The target was a glutaredoxin from Endozoicomonas montiporae, a member of a family of small thiol-disulfide redox proteins. Its binding site combined a helical surface rich in leucine and tyrosine with an acidic strand and loop. The binder was a nanobody, numbered here sequentially along its chain rather than by an antibody scheme.

Target sequence: MRITMVKKRMADGLHCKKCIDVQKRLEESGFVSRITHFADYVENDAGSEGALLADYYQVDKAPFFIVEEEGKEARIYTIYFKLVKDVLEKTAA

Starting nanobody: QVQLVEYGGGSVQAGGYLRLSCVASGSILNFDIMGWYRQAPGKERELVASITRGSRTFYADSVKGRFTISRDNAKNTVYLQMNSLKPEDTAVYYCAAHRFYLGFTSYWGQGTQVTVSS

Folding the sequences together gives this model.
Amino acid sequence: MRITMVKKRMADGLHCKKCIDVQKRLEESGFVSRITHFADYVENDAGSEGALLADYYQVDKAPFFIVEEEGKEARIYTIYFKLVKDVLEKTAA
Amino acid sequence: QVQLVEYGGGSVQAGGYLRLSCVASGSILNFDIMGWYRQAPGKERELVASITRGSRTFYADSVKGRFTISRDNAKNTVYLQMNSLKPEDTAVYYCAAHRFYLGFTSYWGQGTQVTVSS
Repeated sequence: MRITMVKKRMADGLHCKKCIDVQKRLEESGFVSRITHFADYVENDAGSEGALLADYYQVDKAPFFIVEEEGKEARIYTIYFKLVKDVLEKTAA
Repeated sequence: QVQLVEYGGGSVQAGGYLRLSCVASGSILNFDIMGWYRQAPGKERELVASITRGSRTFYADSVKGRFTISRDNAKNTVYLQMNSLKPEDTAVYYCAAHRFYLGFTSYWGQGTQVTVSS
């Protein structure tokens, strides 16, 4: 299982407030180690990794999560608590 | 392991046109997105246009209505038709292919120069 967190990086170089808050929740819950990759959606850079992922999956929110398993279609989560309930609490690290 | 080769760069007068080709060494159906990037001297590389496996396109605002990206799966080729060229389109144009499956992977061509004279 591969879990990518896409965070928006603002023009000032800081992550968006919701991205920071969700990162903090992951750290406090002990789930942050379940995130295998972090990608930045760089504001005003449509070619950044996070921007390409957001366009490909047609996601207009940040942060969001991409859950991938071999032989399965990717699952997209835009709501942190849904990721926890559907994936993180149901599966071992 | 995948090679991308750009063709069709050159010099042209403002208002002219060029067609770029990006030929892949393998099936372009293996990539989630292919695109054209450009880098002008002293500037960062920027995405110009992209096309998904399902042929959904994106264009930077600076090229909308002038450039068209397309793909030919049988020829493993992605094209950029560039019309109404302007001096600010002068750059090295790079083809890129991205795969997202179980890890973000990008492949890049070596680039082709496009020069637009006033």

Initially, the nanobody's CDR1 and CDR2 loops gathered around target Asp55 and Tyr56, while CDR3 stretched from target Leu52 and Leu53 across to Glu68. Nothing was measured: all structures were computed, and each effect came from comparing the modelled interfaces.

## Design 1: Gly54Phe/Tyr101Phe

Nanobody Gly54, in CDR2, had no stable contact, while Tyr101, in CDR3, hydrogen-bonded to the backbone of target Gly71. For this variant, binding was expected to be stronger than the starting design's, making it the running best. Phe54 packed against target Tyr56, and Phe101 traded the hydrogen bond for packing against target Glu68. Added nonpolar contact may have helped, though neither mutation was tested alone.

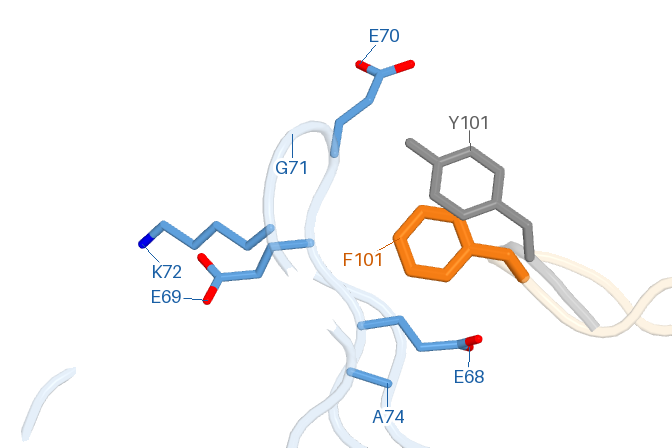
Tyr101Phe near target Glu68 and Gly71, with the old side chain gray, the new one orange and target residues blue. Only one of the repeated predictions is pictured each time, with dashes for its possible hydrogen bonds; the text follows the consensus of the predictions, so the two can differ.

## Design 2: Phe100Tyr/Gly103Arg

In CDR3, Phe100 lay against target Leu52, Leu53 and Tyr56, and Gly103 grazed target Arg2. The modelled interface was much worse than the running best's. Tyr100 kept the leucines but lost Tyr56, and Arg103 made little contact. A hydroxyl on a greasy patch or a bulky residue replacing a flexible glycine could each have been costly.

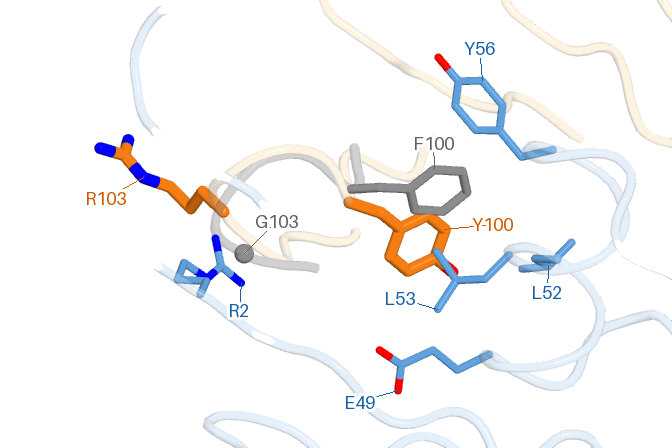
Phe100Tyr/Gly103Arg with target Arg2, Leu52, Leu53 and Tyr56.

## Design 3: Leu102Asp/Phe104Ile

Nanobody Leu102 packed against target Glu68 and Glu70, with a backbone hydrogen bond to Glu68, while Phe104 covered target Glu49 and Leu52. Predicted affinity fell sharply. Asp102 kept the backbone bond but otherwise contacted target Arg2 and Thr36, and Ile104 touched target Glu49, Leu52 and Leu53. A carboxylate beside the glutamates, or loss of the broad aromatic ring, may have outweighed the new contacts.

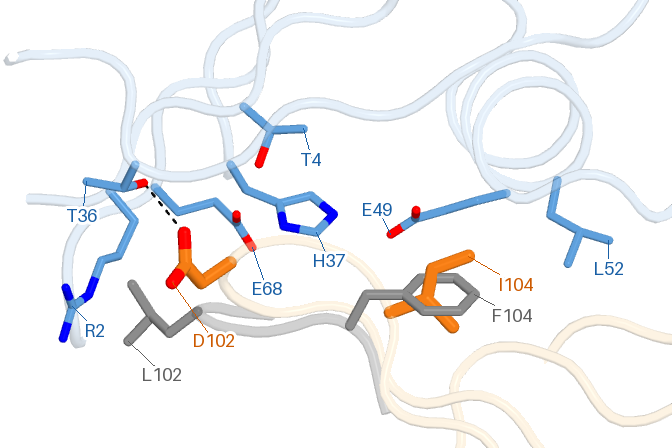
Leu102Asp/Phe104Ile, with the old binder laid onto the new pose, near target Arg2, Thr36, Glu49, Leu52 and Glu68.

## Design 4: Asp32Leu/Leu102Phe

Asp32, in CDR1, hydrogen-bonded to and packed against target Tyr56, while Leu102 lay along target Glu68 and Glu70. This variant was predicted to bind far worse. Both replacements touched more target residues, but the hydrogen bond from position 32 disappeared, as did contacts from nanobody Ile33, Thr52 and Arg56 to Tyr56. Broader packing apparently could not repay the disruption around that tyrosine.

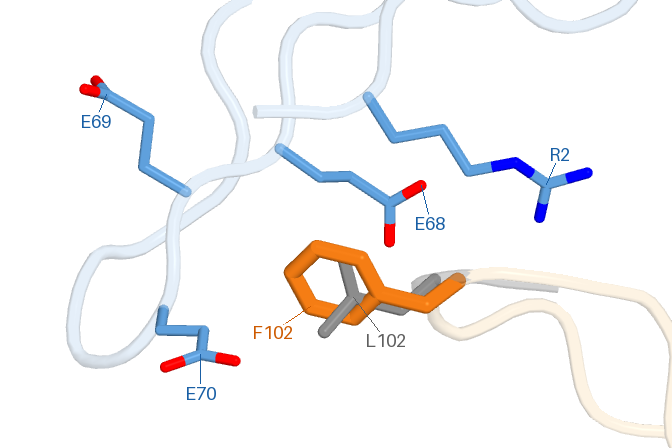
Leu102Phe beside target Arg2, Glu68, Glu69 and Glu70.

## Design 5: Asp32Leu

Here nanobody Asp32, a hydrogen-bond partner of target Tyr56, was changed alone. Binding was expected to be weaker than the running best's. Leu32 still packed on the tyrosine but could not hydrogen-bond, suggesting that this position needed a polar group. The loss was smaller than in design 4, so Leu102Phe had probably added a cost there.

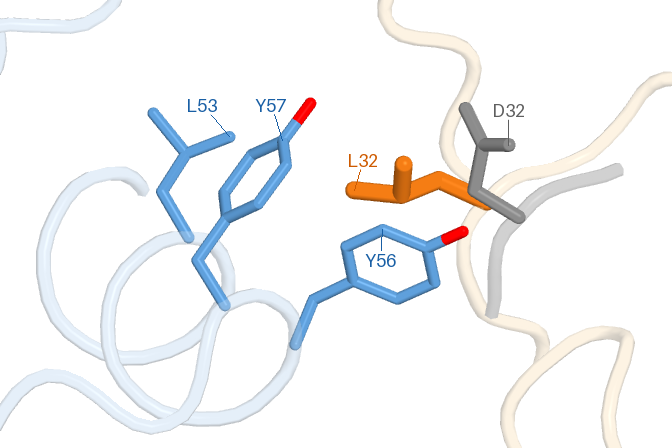
Asp32Leu near target Leu53, Tyr56 and Tyr57.

## Design 6: Arg53Asp

Arg53, in CDR2, only brushed target Tyr56. After the charge reversal, the modelled interface was about as good as the running best's. Asp53 both packed against Tyr56 and hydrogen-bonded to it. The new bond may only have repaid the cost of stripping water from a carboxylate.

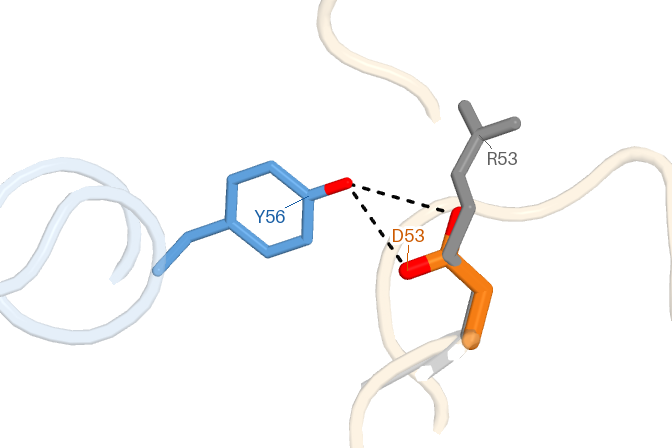
Arg53Asp beside target Tyr56.

## Design 7: Arg53Asn

The same nanobody arginine, at the fringe of target Tyr56, became a neutral amide. Predicted affinity was essentially unchanged. Asn53 hydrogen-bonded to Tyr56, while nanobody Ile33 lost target Leu52 and Phe54 lost Tyr56. With positive, negative and neutral residues faring alike, charge at position 53 seemed to matter little.

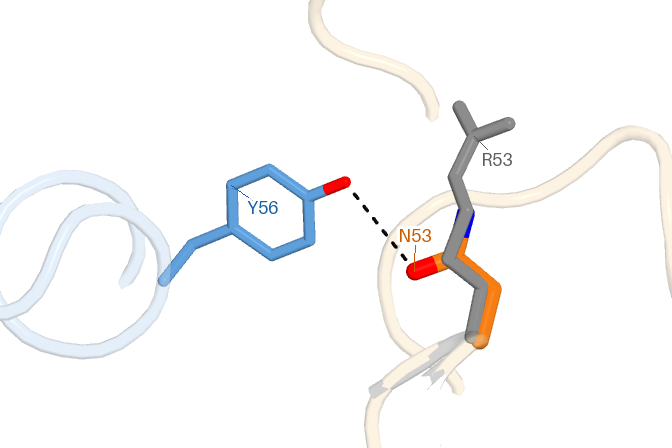
Arg53Asn beside target Tyr56.

## Design 8: Ile33Tyr/Phe58His

Ile33, in CDR1, packed against target Leu52 and Tyr56, and Phe58, in CDR2, rested on target Ala46. The variant was predicted to bind much worse. Tyr33 kept both contacts and added a hydrogen bond to target Asp55, whereas His58 left Ala46 and barely reached Asp55. Crowding at position 33 or lost hydrophobic contact at 58 could have been responsible.

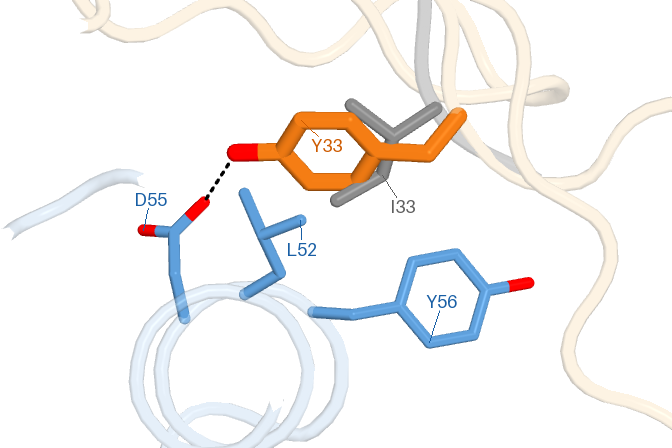
Ile33Tyr with target Leu52, Asp55 and Tyr56.

## Design 9: Arg56Val

Nanobody Arg56, in CDR2, hydrogen-bonded to the backbone of target Asp55 and Tyr56 and packed against target Gln58. Binding was expected to be weaker than the running best's. Val56 retained only a glancing contact with Gln58. Arginine's reach and hydrogen-bond donors probably suited the backbone carbonyls near the helix end, and valine offered neither.

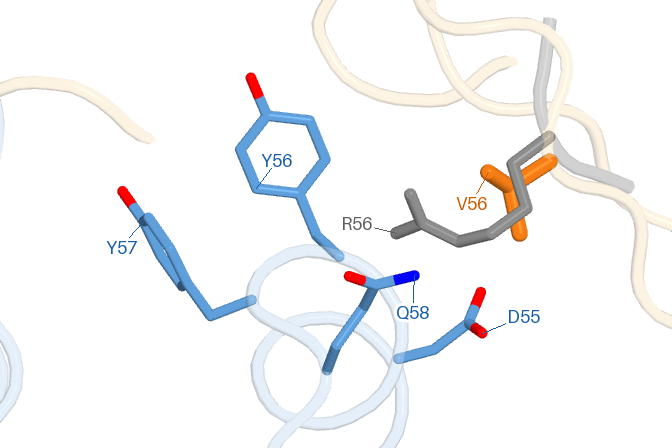
Arg56Val near target Asp55, Tyr56 and Gln58.

## Design 10: Ser50Val/Phe104Leu

Ser50, in CDR2, scarcely touched target Asp55, while Phe104, in CDR3, packed against target Glu49 and Leu52. The modelled interface was far worse than the running best's. The nanobody could not be placed reliably, so no contacts could explain the result. As in design 3, Phe104 had been replaced, but again alongside another mutation.

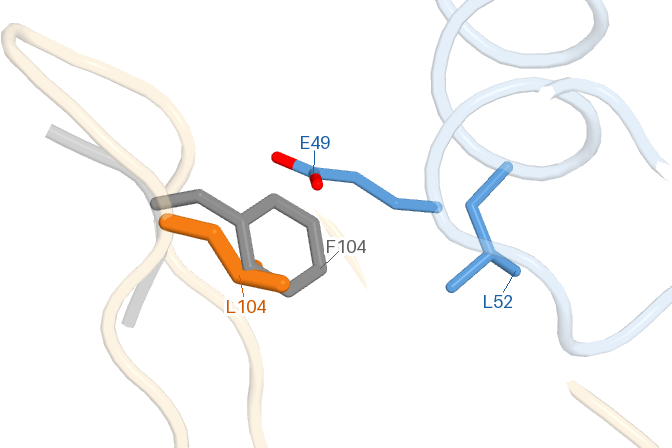
Phe104Leu with target Glu49 and Leu52.

## Design 11: Asp32Asn

Nanobody Asp32, packed against and hydrogen-bonded to target Tyr56, became its neutral counterpart. Predicted affinity improved, and this became the running best. Asn32 made the same contacts, so they alone did not explain the gain. Plausibly, the amide kept the bond that leucine had lost while avoiding a negative charge against an acidic target surface.

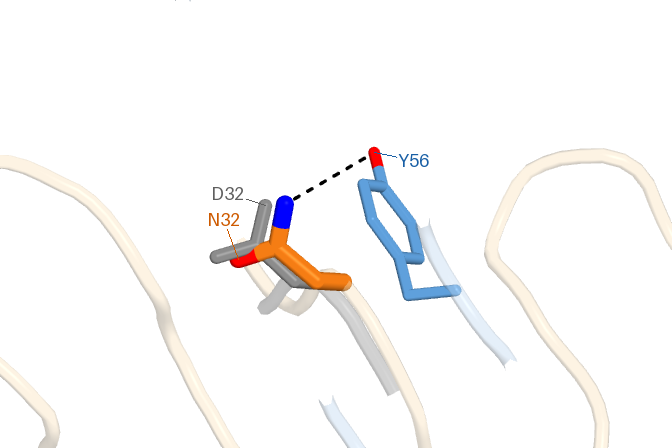
Asp32Asn beside target Tyr56.

## Design 12: Gly103Asp

Gly103, in CDR3, lay just within reach of target Arg2 and Glu68. The variant was predicted to bind far worse. Asp103 found no stable partner, and nanobody Ile33, Phe54 and Leu102 lost packing on target Leu52, Tyr56 and Glu68, respectively. Since arginine here had also accompanied a large drop, the loop probably needed glycine's small size or backbone freedom.

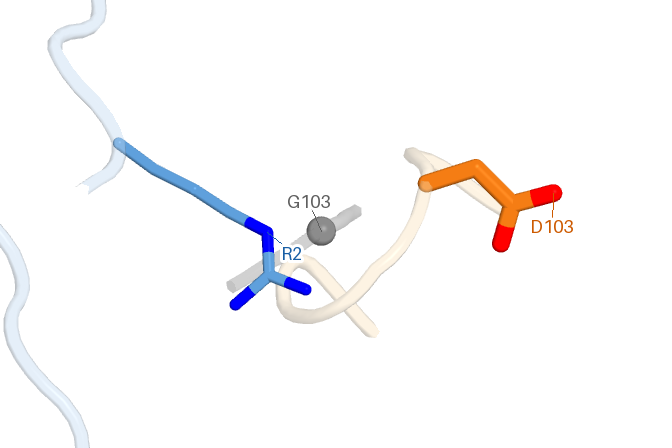
Gly103Asp near target Arg2.

## Design 13: Phe58Arg/Phe101Ser

In the running best, nanobody Phe58 rested on target Ala46 and Phe101 on target Glu69. Binding was expected to be weaker after these mutations. Arg58 formed a salt bridge with target Asp55, but Ser101 barely met target Glu68, and neighboring Leu102 lost its packing on Glu68 and Glu70. An exposed salt bridge was perhaps poor compensation for two aromatic contacts.

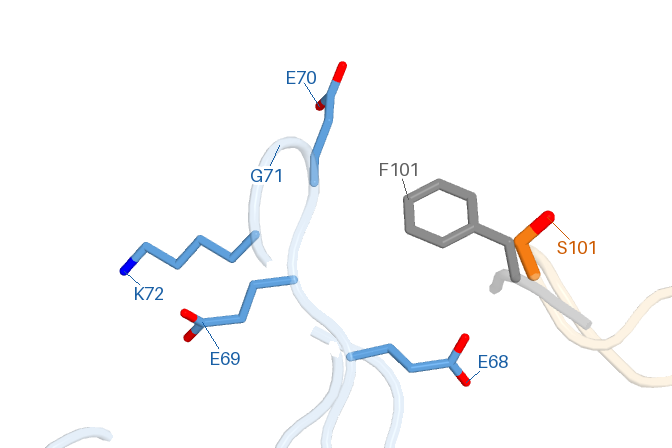
Phe101Ser beside target Glu68 through Lys72.

## Design 14: Arg53Asp/Phe100Val

Nanobody Arg53 skimmed target Tyr56, while Phe100 covered target Leu52, Leu53 and Tyr56. The modelled interface was better, making this the running best. Asp53 hydrogen-bonded to Tyr56, Val100 kept Leu53 and Tyr56, and nanobody Phe101 and Leu102 gained target Ala74 and Glu69, respectively. The smaller valine may have let CDR3 settle closer. Arg53Asp alone had been neutral, which pointed toward Val100, but that test preceded Asp32Asn and the mutations may have cooperated.

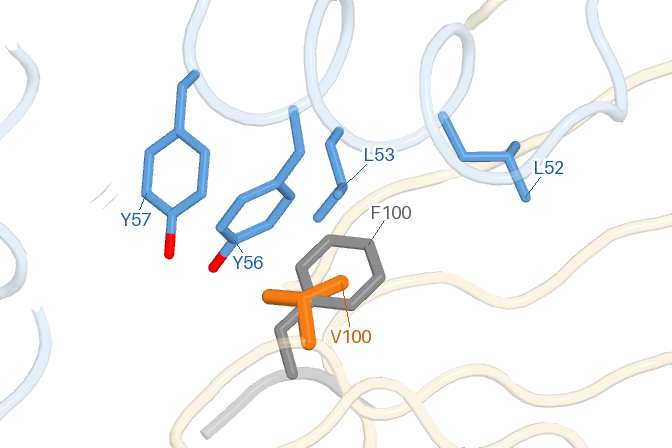
Phe100Val among target Leu52, Leu53, Tyr56 and Tyr57.

## Design 15: His98Lys/Gly103Tyr

In CDR3, His98 packed against target Leu52, and Gly103 lightly touched target Arg2 and Glu68. Predicted affinity dropped steeply. Lys98 kept Leu52 and Tyr103 hardly engaged the target, while nanobody Ile33 lost Leu52 and Leu102 lost target Glu69. Given design 12, replacing the glycine was the likelier cause, though lysine's effect remained unknown.

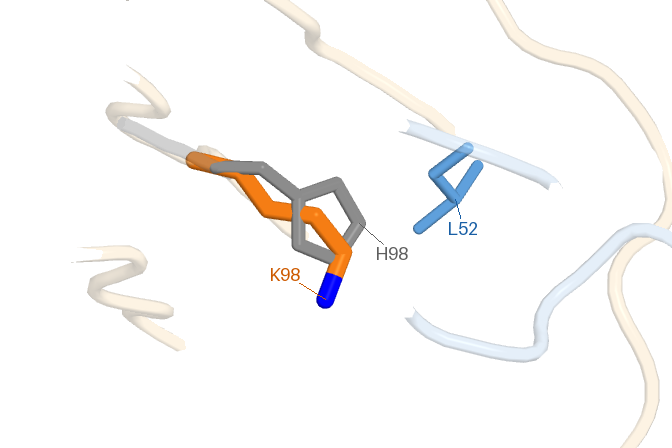
His98Lys beside target Leu52.

## Design 16: Arg56Ser/Gly103Tyr

Nanobody Arg56 bonded to the backbone of target Asp55 and Tyr56, while Gly103 sat near target Arg2 and Glu68. The variant was predicted to bind much worse. Ser56 had no lasting contact, Tyr103 packed against Arg2, and the pose shifted, with CDR3 losing contacts to target Glu69 and Ala74. Both positions had been sensitive when changed alone, so both probably contributed.

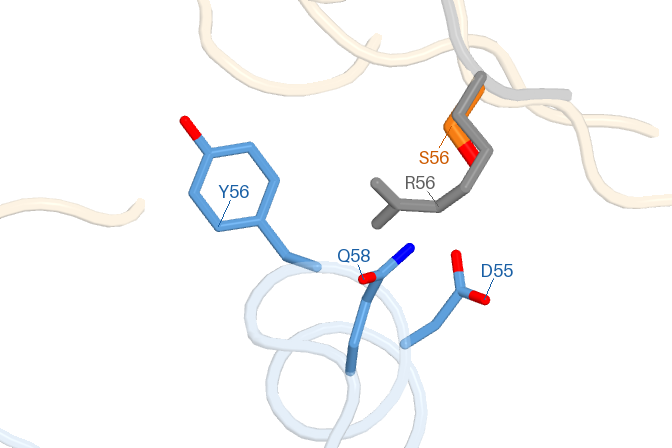
Arg56Ser near target Asp55, Tyr56 and Gln58.

## Design 17: Phe101Val/Leu102Tyr

Nanobody Phe101 packed against target Glu68 and Ala74, and Leu102 lay along target Glu68, Glu69 and Glu70. Binding was expected to be on par with the running best's, which was retained. Val101 contacted target Tyr56 instead, while Tyr102 packed against target Arg2, Glu68 and Glu69 and kept the backbone bond to Glu68. The loop apparently allowed an alternative packing arrangement, so an aromatic residue at 102 was not always harmful.

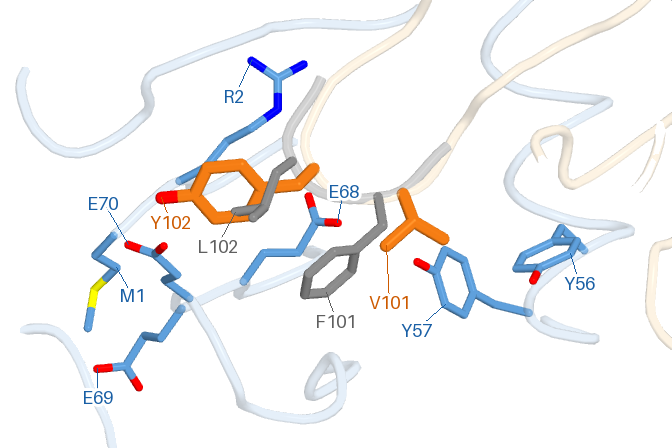
Phe101Val/Leu102Tyr with target Arg2, Tyr56, Glu68, Glu69 and Glu70.

## The resulting nanobody

The overall best was design 14, carrying Asp32Asn/Arg53Asp/Gly54Phe/Phe100Val/Tyr101Phe. Its interface was modelled with confidence, and it was predicted to bind far better than the starting nanobody.

Final sequence: QVQLVEYGGGSVQAGGYLRLSCVASGSILNFNIMGWYRQAPGKERELVASITDFSRTFYADSVKGRFTISRDNAKNTVYLQMNSLKPEDTAVYYCAAHRVFLGFTSYWGQGTQVTVSS

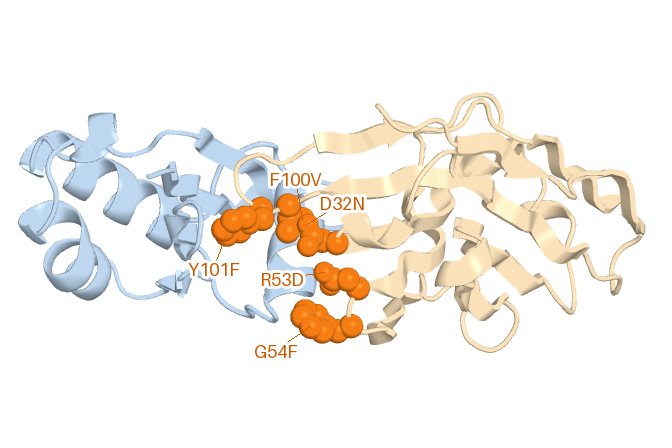
The final complex, with the target pale blue, the nanobody pale orange and side chains that differ from the start as orange spheres.

## What the target wanted

The predictions favored surrounding target Tyr56 with both packing and hydrogen bonds. Nanobody position 32 did best as a neutral amide, position 53 accepted several polar residues, and Arg56 supplied a long reach to the target backbone. Phe54 was carried forward but had no stable contact in the final model, leaving its value uncertain.

Around target Leu52 and Leu53, the best model used nanobody Ile33, His98, a compact Val100 and an aromatic Phe104, with Leu47 and Phe58 covering target Ala46. Along target Glu68 to Glu70, the predictions favored largely nonpolar side chains at nanobody positions 101 and 102, with the backbone of 102 bonded to Glu68. Most of these preferences came from paired mutations and were therefore tentative.

The clearest things to avoid were replacing nanobody Gly103, shortening Arg56 and removing the polar group at position 32. New hydrogen bonds or salt bridges did not reliably improve predicted binding, especially when existing hydrophobic packing was lost.